Side-chain requirements of a minibinder for a Bacteroidota protein

The starting design is a helical minibinder of 88 residues that lays its first helix across helices and loops of the target, a Bacteroidota protein annotated as a nuclear pore complex subunit (possibly a single domain of it). All structures and binding changes described here are computed, and none has been measured in the laboratory.

Target sequence: MKELKIESTPRTPFLHFDPNTGRLEMKGRSTPDNALGFFKKLFEWLAEYKLYPNKETALHIQLEYFNTSSSKCLFDIFKTLIELNGEKSKVSVVWYYNGEDDDMKETGDDYKSMINLPFTMVNTAEE

Starting binder sequence: NKKKEKEEQLKRLFQVLLKQYASISAKELAEKIKKEGKNIDIEEKVDELAKESFELLKDEEVMKNMDKEELFEEIKELIIKSLKKRLQ

Here is the predicted structure of the unmutated complex.
């Protein structure tokens, strides 16, 4: 299947989902007027990917900000990753945050504490 | 039981989503209060934000077994808690 690659805009993040490496990348800001419309392609891609996934799948997520409708989409992404995780694919998450962004750090910490997947926090200020 | 473990995990993730909605809502309201001062009916705005959150979540399967009035009050409490922190 083909990779999903969408360039960022001021209101939507960069997406690069590569089925051959299992690296799923989301980076930027997510404040779309129509979050469901923007993320539809992502969910359609994931539905196909789950049929024949890479043996290892890692979501790399680095969001500077996201609105409530994007937050719902992020929740749905995590649900999908939990379903994917198993014998066909070992799934993990890498959450990047700016150390000065208390809100984004707290959100990552909350997901890390509640999600039953390997979940790594990375402070981009410390490299 | 794997079905019960999945349901429990989804409930935990749902709590994170509620907190995130409340945090985003409180941040927006705090900015409005700082701009417009005490001319804002805070109780009314919190009620409106909680209703918006509820509408975004209404189709979630985990909500079908929840007391909706208790959930609505929980969302309001989360918004108020976050708002107080941001205004201090």
């Amino acid at each position: 299947m083909k990779e999903l690659k969408i360039e960022s805009t001021p209101r939507t993040p960069f997406l690069h989902f590569d089925p051959n490496t299992g690296r799923l990348e989301m980076k930027g800001r997510s404040t779309p007027d129509n979050a469901l419309g923007f993320f539809k392609k992502l969910f359609e891609w994931l539905a196909e990917y789950k049929l024949y996934p890479n043996k290892e799948t890692a979501l790399h997520i680095q969001l500077e900000y996201f609105n409530t409708s994007s937050s719902k989409c992020l929740f749905d992404i995590f649900k999908t990753l939990i379903e994917l995780n198993g014998e066909k694919s070992k799934v993990s998450v890498v959450w990047y945050y700016n150390g000065e962004d208390d809100d984004m750090k707290e959100t990552g910490d909350d997901y890390k504490s509640m999600i039953n997947l390997p979940f790594t926090m990375v402070n981009t200020a410390e490299e | 039981n794997k079905k019960k473990e999945k349901e429990e995990q989804l409930k935990r993730l749902f709590q994170v989503l509620l907190k995130q909605y409340a945090s985003i809502s409180a941040k927006e309201l705090a900015e409005k209060i700082k701009k417009e001062g005490k001319n804002i009916d805070i109780e009314e705005k919190v009620d409106e934000l909680a209703k918006e959150s509820f509408e975004l979540l209404k189709d979630e399967e985990v909500m079908k077994n929840m007391d909706k009035e208790e959930l609505f009050e929980e969302i309001k409490e989360l918004i108020i808690k976050s708002l107080k922190k941001r205004l201090q």

In the middle of this helix, binder L13, F14, V16 and L17 cover a hydrophobic patch that includes target F75, Y111 and M114. Binder Q9 lies against target I82 and N116 on one side, and Q20, Y21 and I24 meet the target stretch from F66 to S71 on the other. Salt bridges join binder K19 to target E106 and D110, binder K27 and R86 to target D103, and binder E60 to target K72 and K79. Each new design is made from, and compared with, the best so far, called the baseline.

The first design, L10Y/Y21F/I24V, gives a predicted gain and becomes the baseline. Y10 keeps the leucine's contact with target K79, reaches I82 and hydrogen bonds to E83. F21 adds target K72 to its contacts with T68 and S71, while V24 retains N67 and T68. Elsewhere, binder E28 gains a hydrogen bond to target Y65, and binder L56 meets target S69. The wider coverage may explain the gain, though no single substitution can be credited.

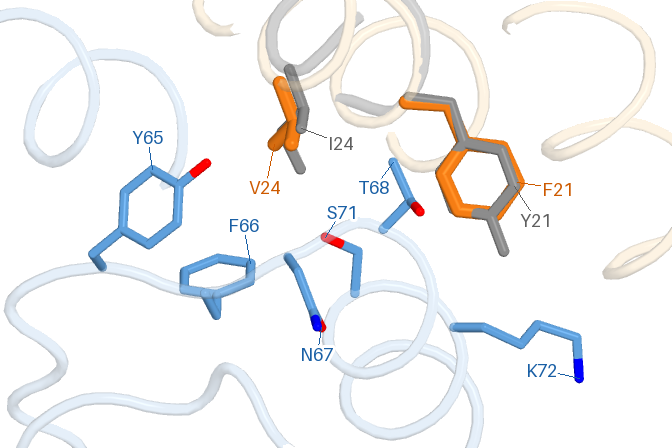
I24V and Y21F beside target N67, T68, S71 and K72, with old side chains gray, new ones orange and target residues blue. The close-ups each come from a single predicted structure, whose polar contacts are dashed; the description keeps to bonds found in a majority of the models.

Y10E/S25A/R86Y is predicted to bind more weakly and is dropped. E10 loses target I82 and puts a negative charge near E83, a plausible source of repulsion. In the fourth helix, Y86 trades the salt bridge to target D103 for a hydrogen bond and packing, while A25 gives up only a marginal contact. New salt bridges from binder K85 to target D103 and E106 do not compensate.

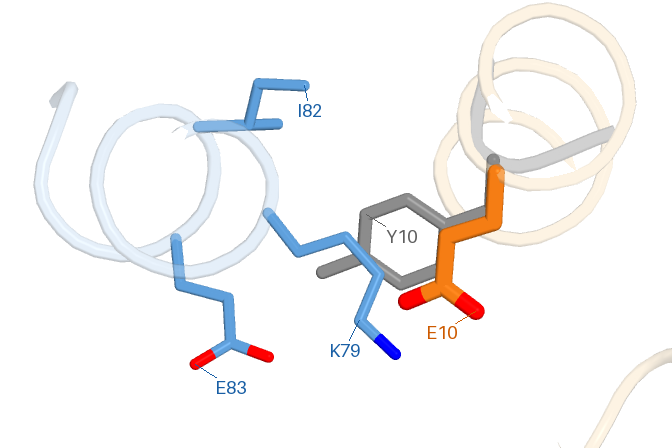
Y10E with target K79, I82 and E83.

With K6R/R12A/L13A the modelled interaction gets weaker, so the baseline stands. L13 spans target F75, Y111, M114 and I115, whereas alanine reaches only F75, probably leaving the patch underfilled. A12 also loses the hydrogen bond to the backbone of target M114, and R6 exchanges a salt bridge with target E83 for a hydrogen bond to its backbone.

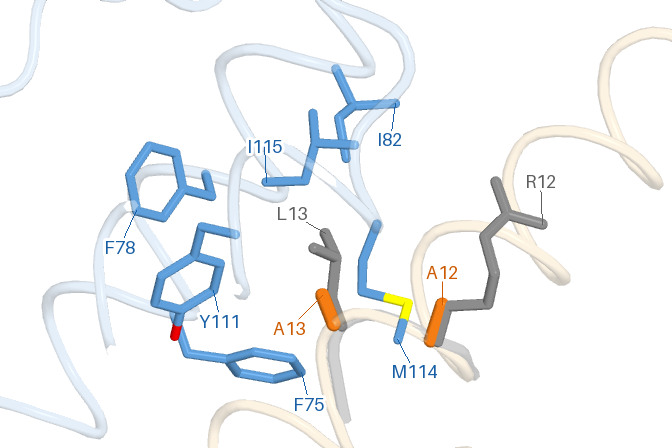
L13A and R12A near target F75, Y111, M114 and I115.

V16I/L56I/E60L brings a large predicted loss and is discarded. I16 keeps the valine's partners, and I56, in the second helix, adds target K72. In the binder loop, however, L60 rests against target K72 and F75 without the glutamate's salt bridges to K72 and K79. Losing these charge pairs may be costly, although the bonds from binder K6 to target E83 and binder Q9 to target N116 also disappear.

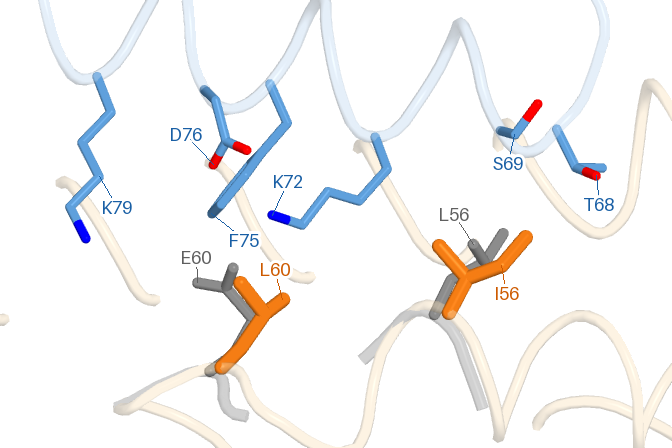
E60L and L56I with target T68, S69, K72, F75 and K79.

K2R/K6L/Q20V is predicted to bind more tightly, and all three substitutions enter the baseline. Where K2 has no lasting contact, R2 hydrogen bonds to the backbone of target E83 and N85. L6 gives up the lysine's salt bridge but lies against both target I82 and E83. V20 keeps target F66 and loses T107. Binder L13 now reaches target F78, and binder V24 reaches target F66, so the benefit could come from the new anchor at the helix's start, from adjusted packing, or from both.

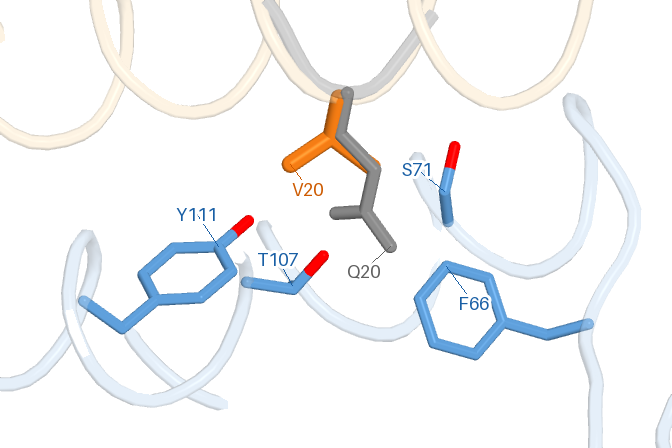
Q20V among target F66, S71, T107 and Y111.

L49Y/E60D/K85R is predicted to be harmless but offers no advantage and is not adopted. D60 preserves the salt bridges to target K72 and K79, suggesting that charge matters more than length here. Binder position 49 remains outside the interface, and R85 only grazes target E106.

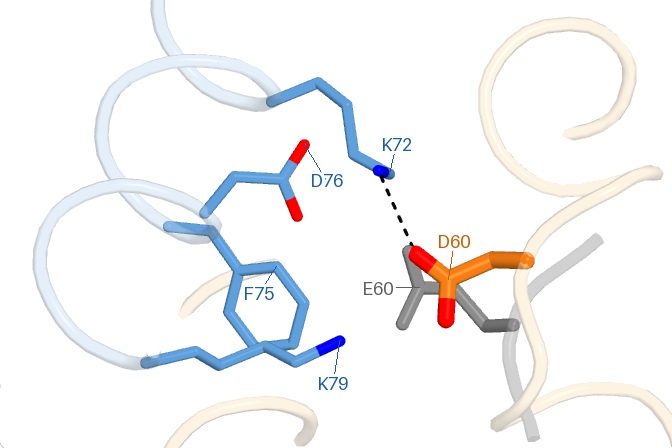
E60D with target K72, F75, D76 and K79.

L6F/V20P/L56Q ranks far lower and is set aside. F6 loses target I82 and E83, P20 touches target Y111 instead of F66, and Q56 keeps target S69 but not T68 or K72. Proline lacks the amide hydrogen needed within a helix, so distortion of the main binding helix may add to these packing losses.

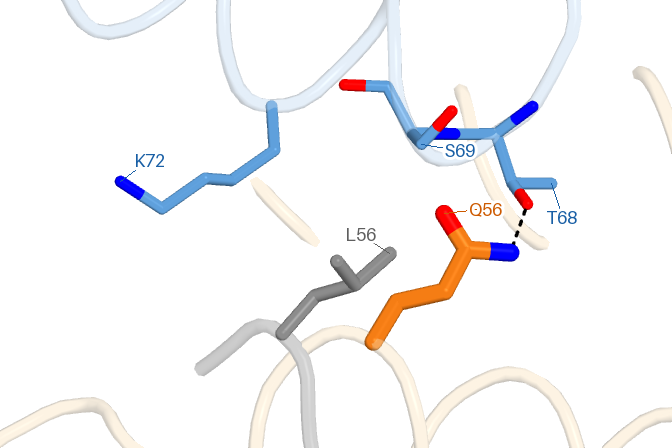
L56Q beside target T68, S69 and K72.

Q9N/Y10I/S53L leaves predicted binding about the same, and the baseline is retained. N9 adds contact with target I115 and a hydrogen bond to the backbone of M114. I10 holds target K79 but loses I82 and E83, and L53 drops the serine's faint contact with target T68. Gains at position 9 may offset losses at position 10, or both may matter little.

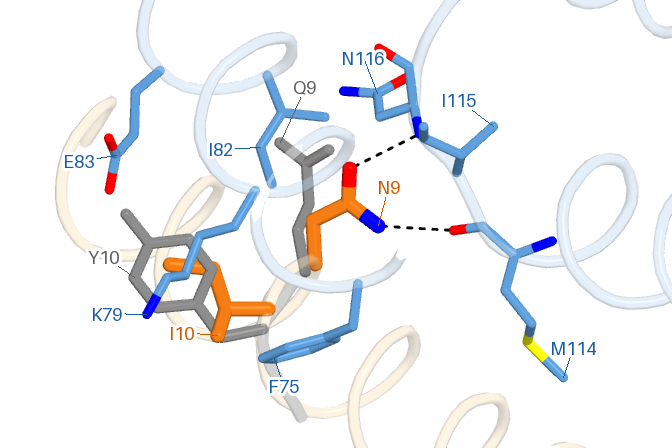
Q9N and Y10I with target K79, I82, E83 and M114 to N116.

L6I/R12A/E60I is predicted to be harmful and is not kept. Like leucine before it, I60 contacts target K72 and F75 at the expense of the salt bridges, which supports a preference for an acid here. Yet I6 only brushes target I82, and A12 again lacks the hydrogen bond to target M114, so the cause may be shared.

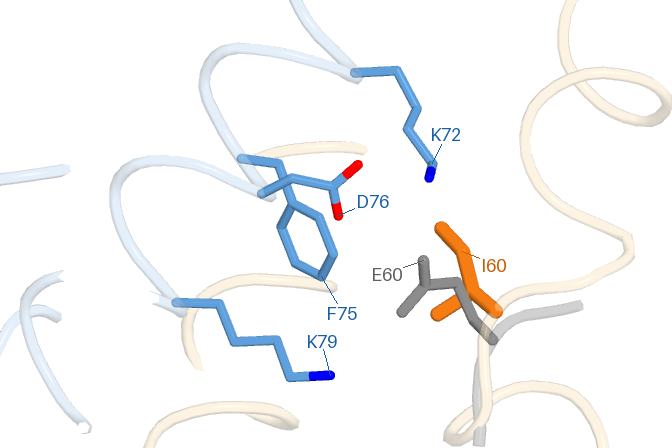
E60I near target K72, F75, D76 and K79.

The modelled interaction gets much weaker with L6Q/Y10A/L17A, which is rejected. Q6 and A10 both disengage from the surface around target I82 and E83. A17 retains target F75 but no longer reaches S71 or K72, and binder F14 loses target F75. Reduced packing over several helical turns is the likely explanation.

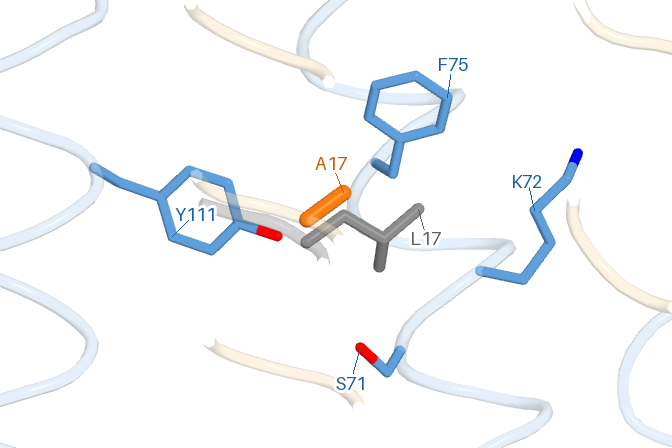
L17A with target S71, K72, F75 and Y111.

L6A/V24S/E28N also produces a large predicted loss, leaving the baseline in place. A6 falls short of target I82 and E83. The small, polar S24 loses the valine's packing against target F66 and N67, and N28 no longer hydrogen bonds to target Y65. The helix thus appears to loosen at both ends.

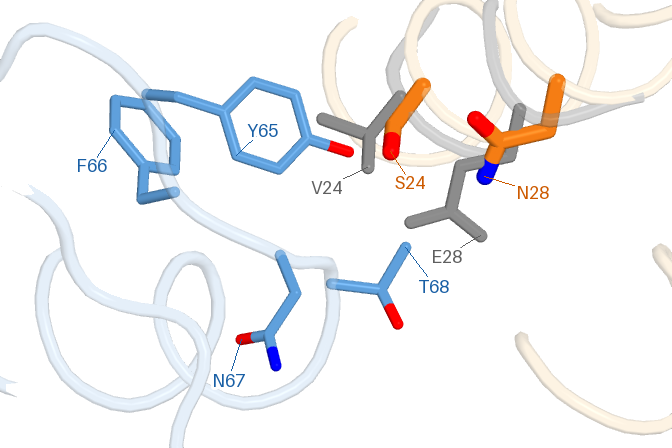
V24S and E28N along target Y65 to T68.

Y10E/V20I/F21Y ranks lower and is not carried forward. This time E10 forms a salt bridge with target K79, but it again lacks the tyrosine's contacts with I82 and E83. I20 adds target T107 and Y111, while Y21 loses target K72. Both designs containing E10 suggest that an acid is a poor replacement for the ring, though neither isolates it.

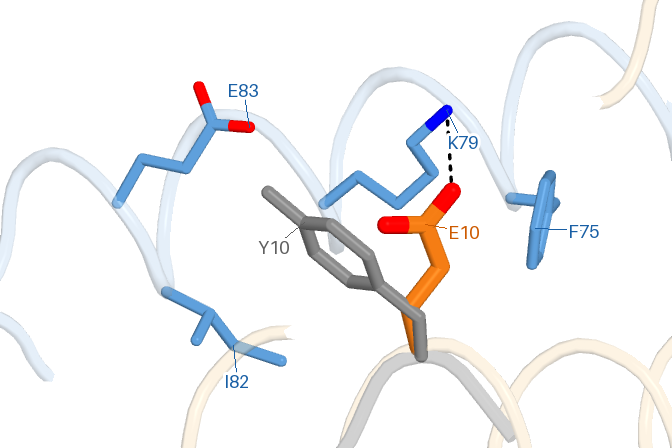
Y10E among target F75, K79, I82 and E83.

For R12W/L13Q/F21W the prediction is weaker binding, and the baseline holds. Q13 keeps target F75 and M114 but loses F78, Y111 and I115, as might be expected of a polar amide in a hydrophobic site. W12 shifts its backbone hydrogen bond from target M114 to S113, and W21 loses target K72 despite its larger ring.

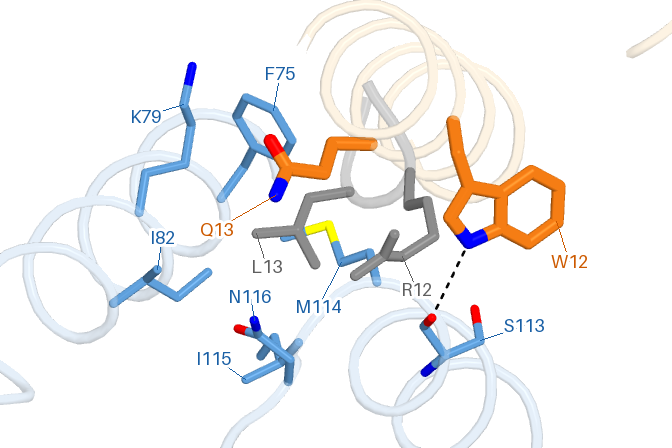
L13Q and R12W with target F75, S113, M114 and I115.

R12P/F14L/R86H results in a predicted loss and is dropped. P12 still touches target M114 but forfeits the hydrogen bond and may strain the helix. L14 keeps little of the phenylalanine's contact with target F75, and H86, shorter than arginine and usually uncharged, loses the salt bridge to target D103.

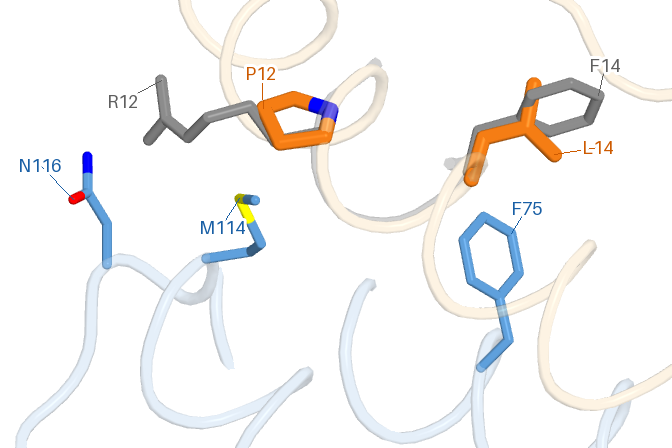
R12P and F14L near target F75, M114 and N116.

K27Q/E28Q/L57V ranks about level with the baseline and does not replace it. Q28 preserves the hydrogen bond to target Y65, and V57 the contact with target K72. Q27 loses the salt bridge to target D103 and most of the contact with Y65, so this lysine appears dispensable, at least in this combination.

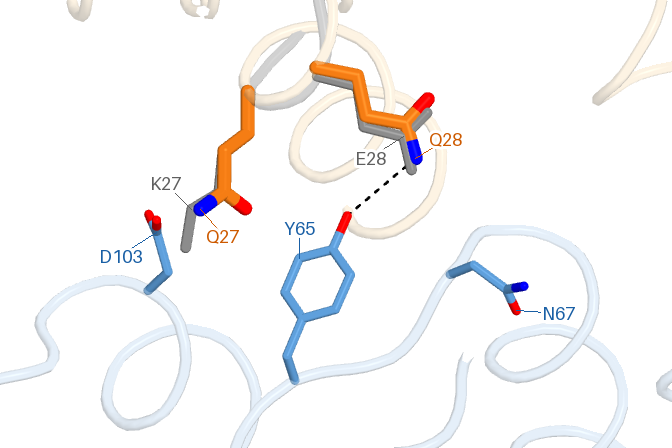
K27Q and E28Q with target Y65, N67 and D103.

Y10G/V24S/K27N is predicted to bind far more weakly and is discarded. G10 removes the contacts with target K79, I82 and E83 and may destabilize the helix. S24 again loses target F66 and N67, and N27 loses target Y65 and D103. Because replacing K27 is tolerated in the preceding design, positions 10 and 24 are the likelier causes.

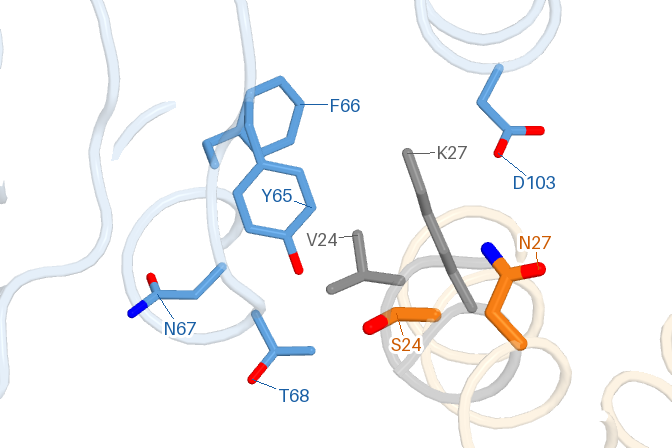
V24S and K27N beside target Y65 to T68 and D103.

The best design overall therefore carries K2R/K6L/L10Y/Q20V/Y21F/I24V. It ranks far higher than the starting design, and its interface is predicted with confidence.

Final binder sequence: NRKKELEEQYKRLFQVLLKVFASVSAKELAEKIKKEGKNIDIEEKVDELAKESFELLKDEEVMKNMDKEELFEEIKELIIKSLKKRLQ

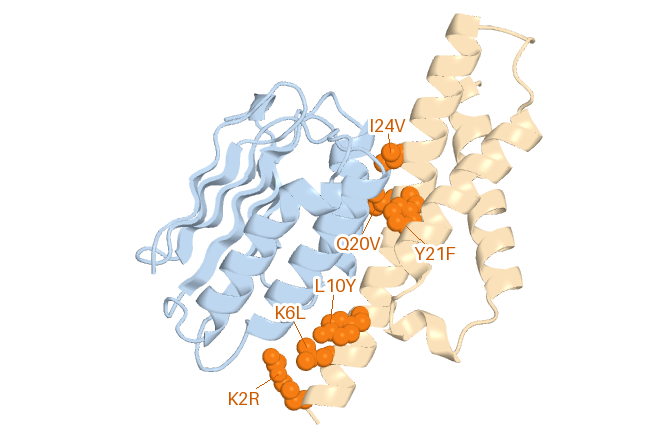
The final complex, with the target pale blue, the binder pale orange and side chains that differ from the start shown as orange spheres.

Since substitutions always come in groups, preferences at single positions remain inferences. The predictions favor an unbroken first helix with a long hydrophobic face. At its centre, binder L13, F14, V16 and L17 cover the patch around target F75, Y111 and M114. Toward its start, leucine at position 6 and tyrosine at 10 suit target I82 and E83, with isoleucine at 10 tolerated alongside N9. Toward its end, binder V20, F21 and V24 supply nonpolar packing against target F66 to T68 and K72, supported by L56 from the second helix.

Around this face, the favored design has hydrogen bonds from binder R2, Q9 and R12 to the target backbone, an acid of either length at position 60 for target K72 and K79, and basic residues at 19 and 86 for target E106, D110 and D103. The predictions argue against proline or glycine in the binding helix, small or polar replacements for L6, L13 and V24, alanine at 10, 12 or 17, an acid at 10, and a hydrophobic residue at 60.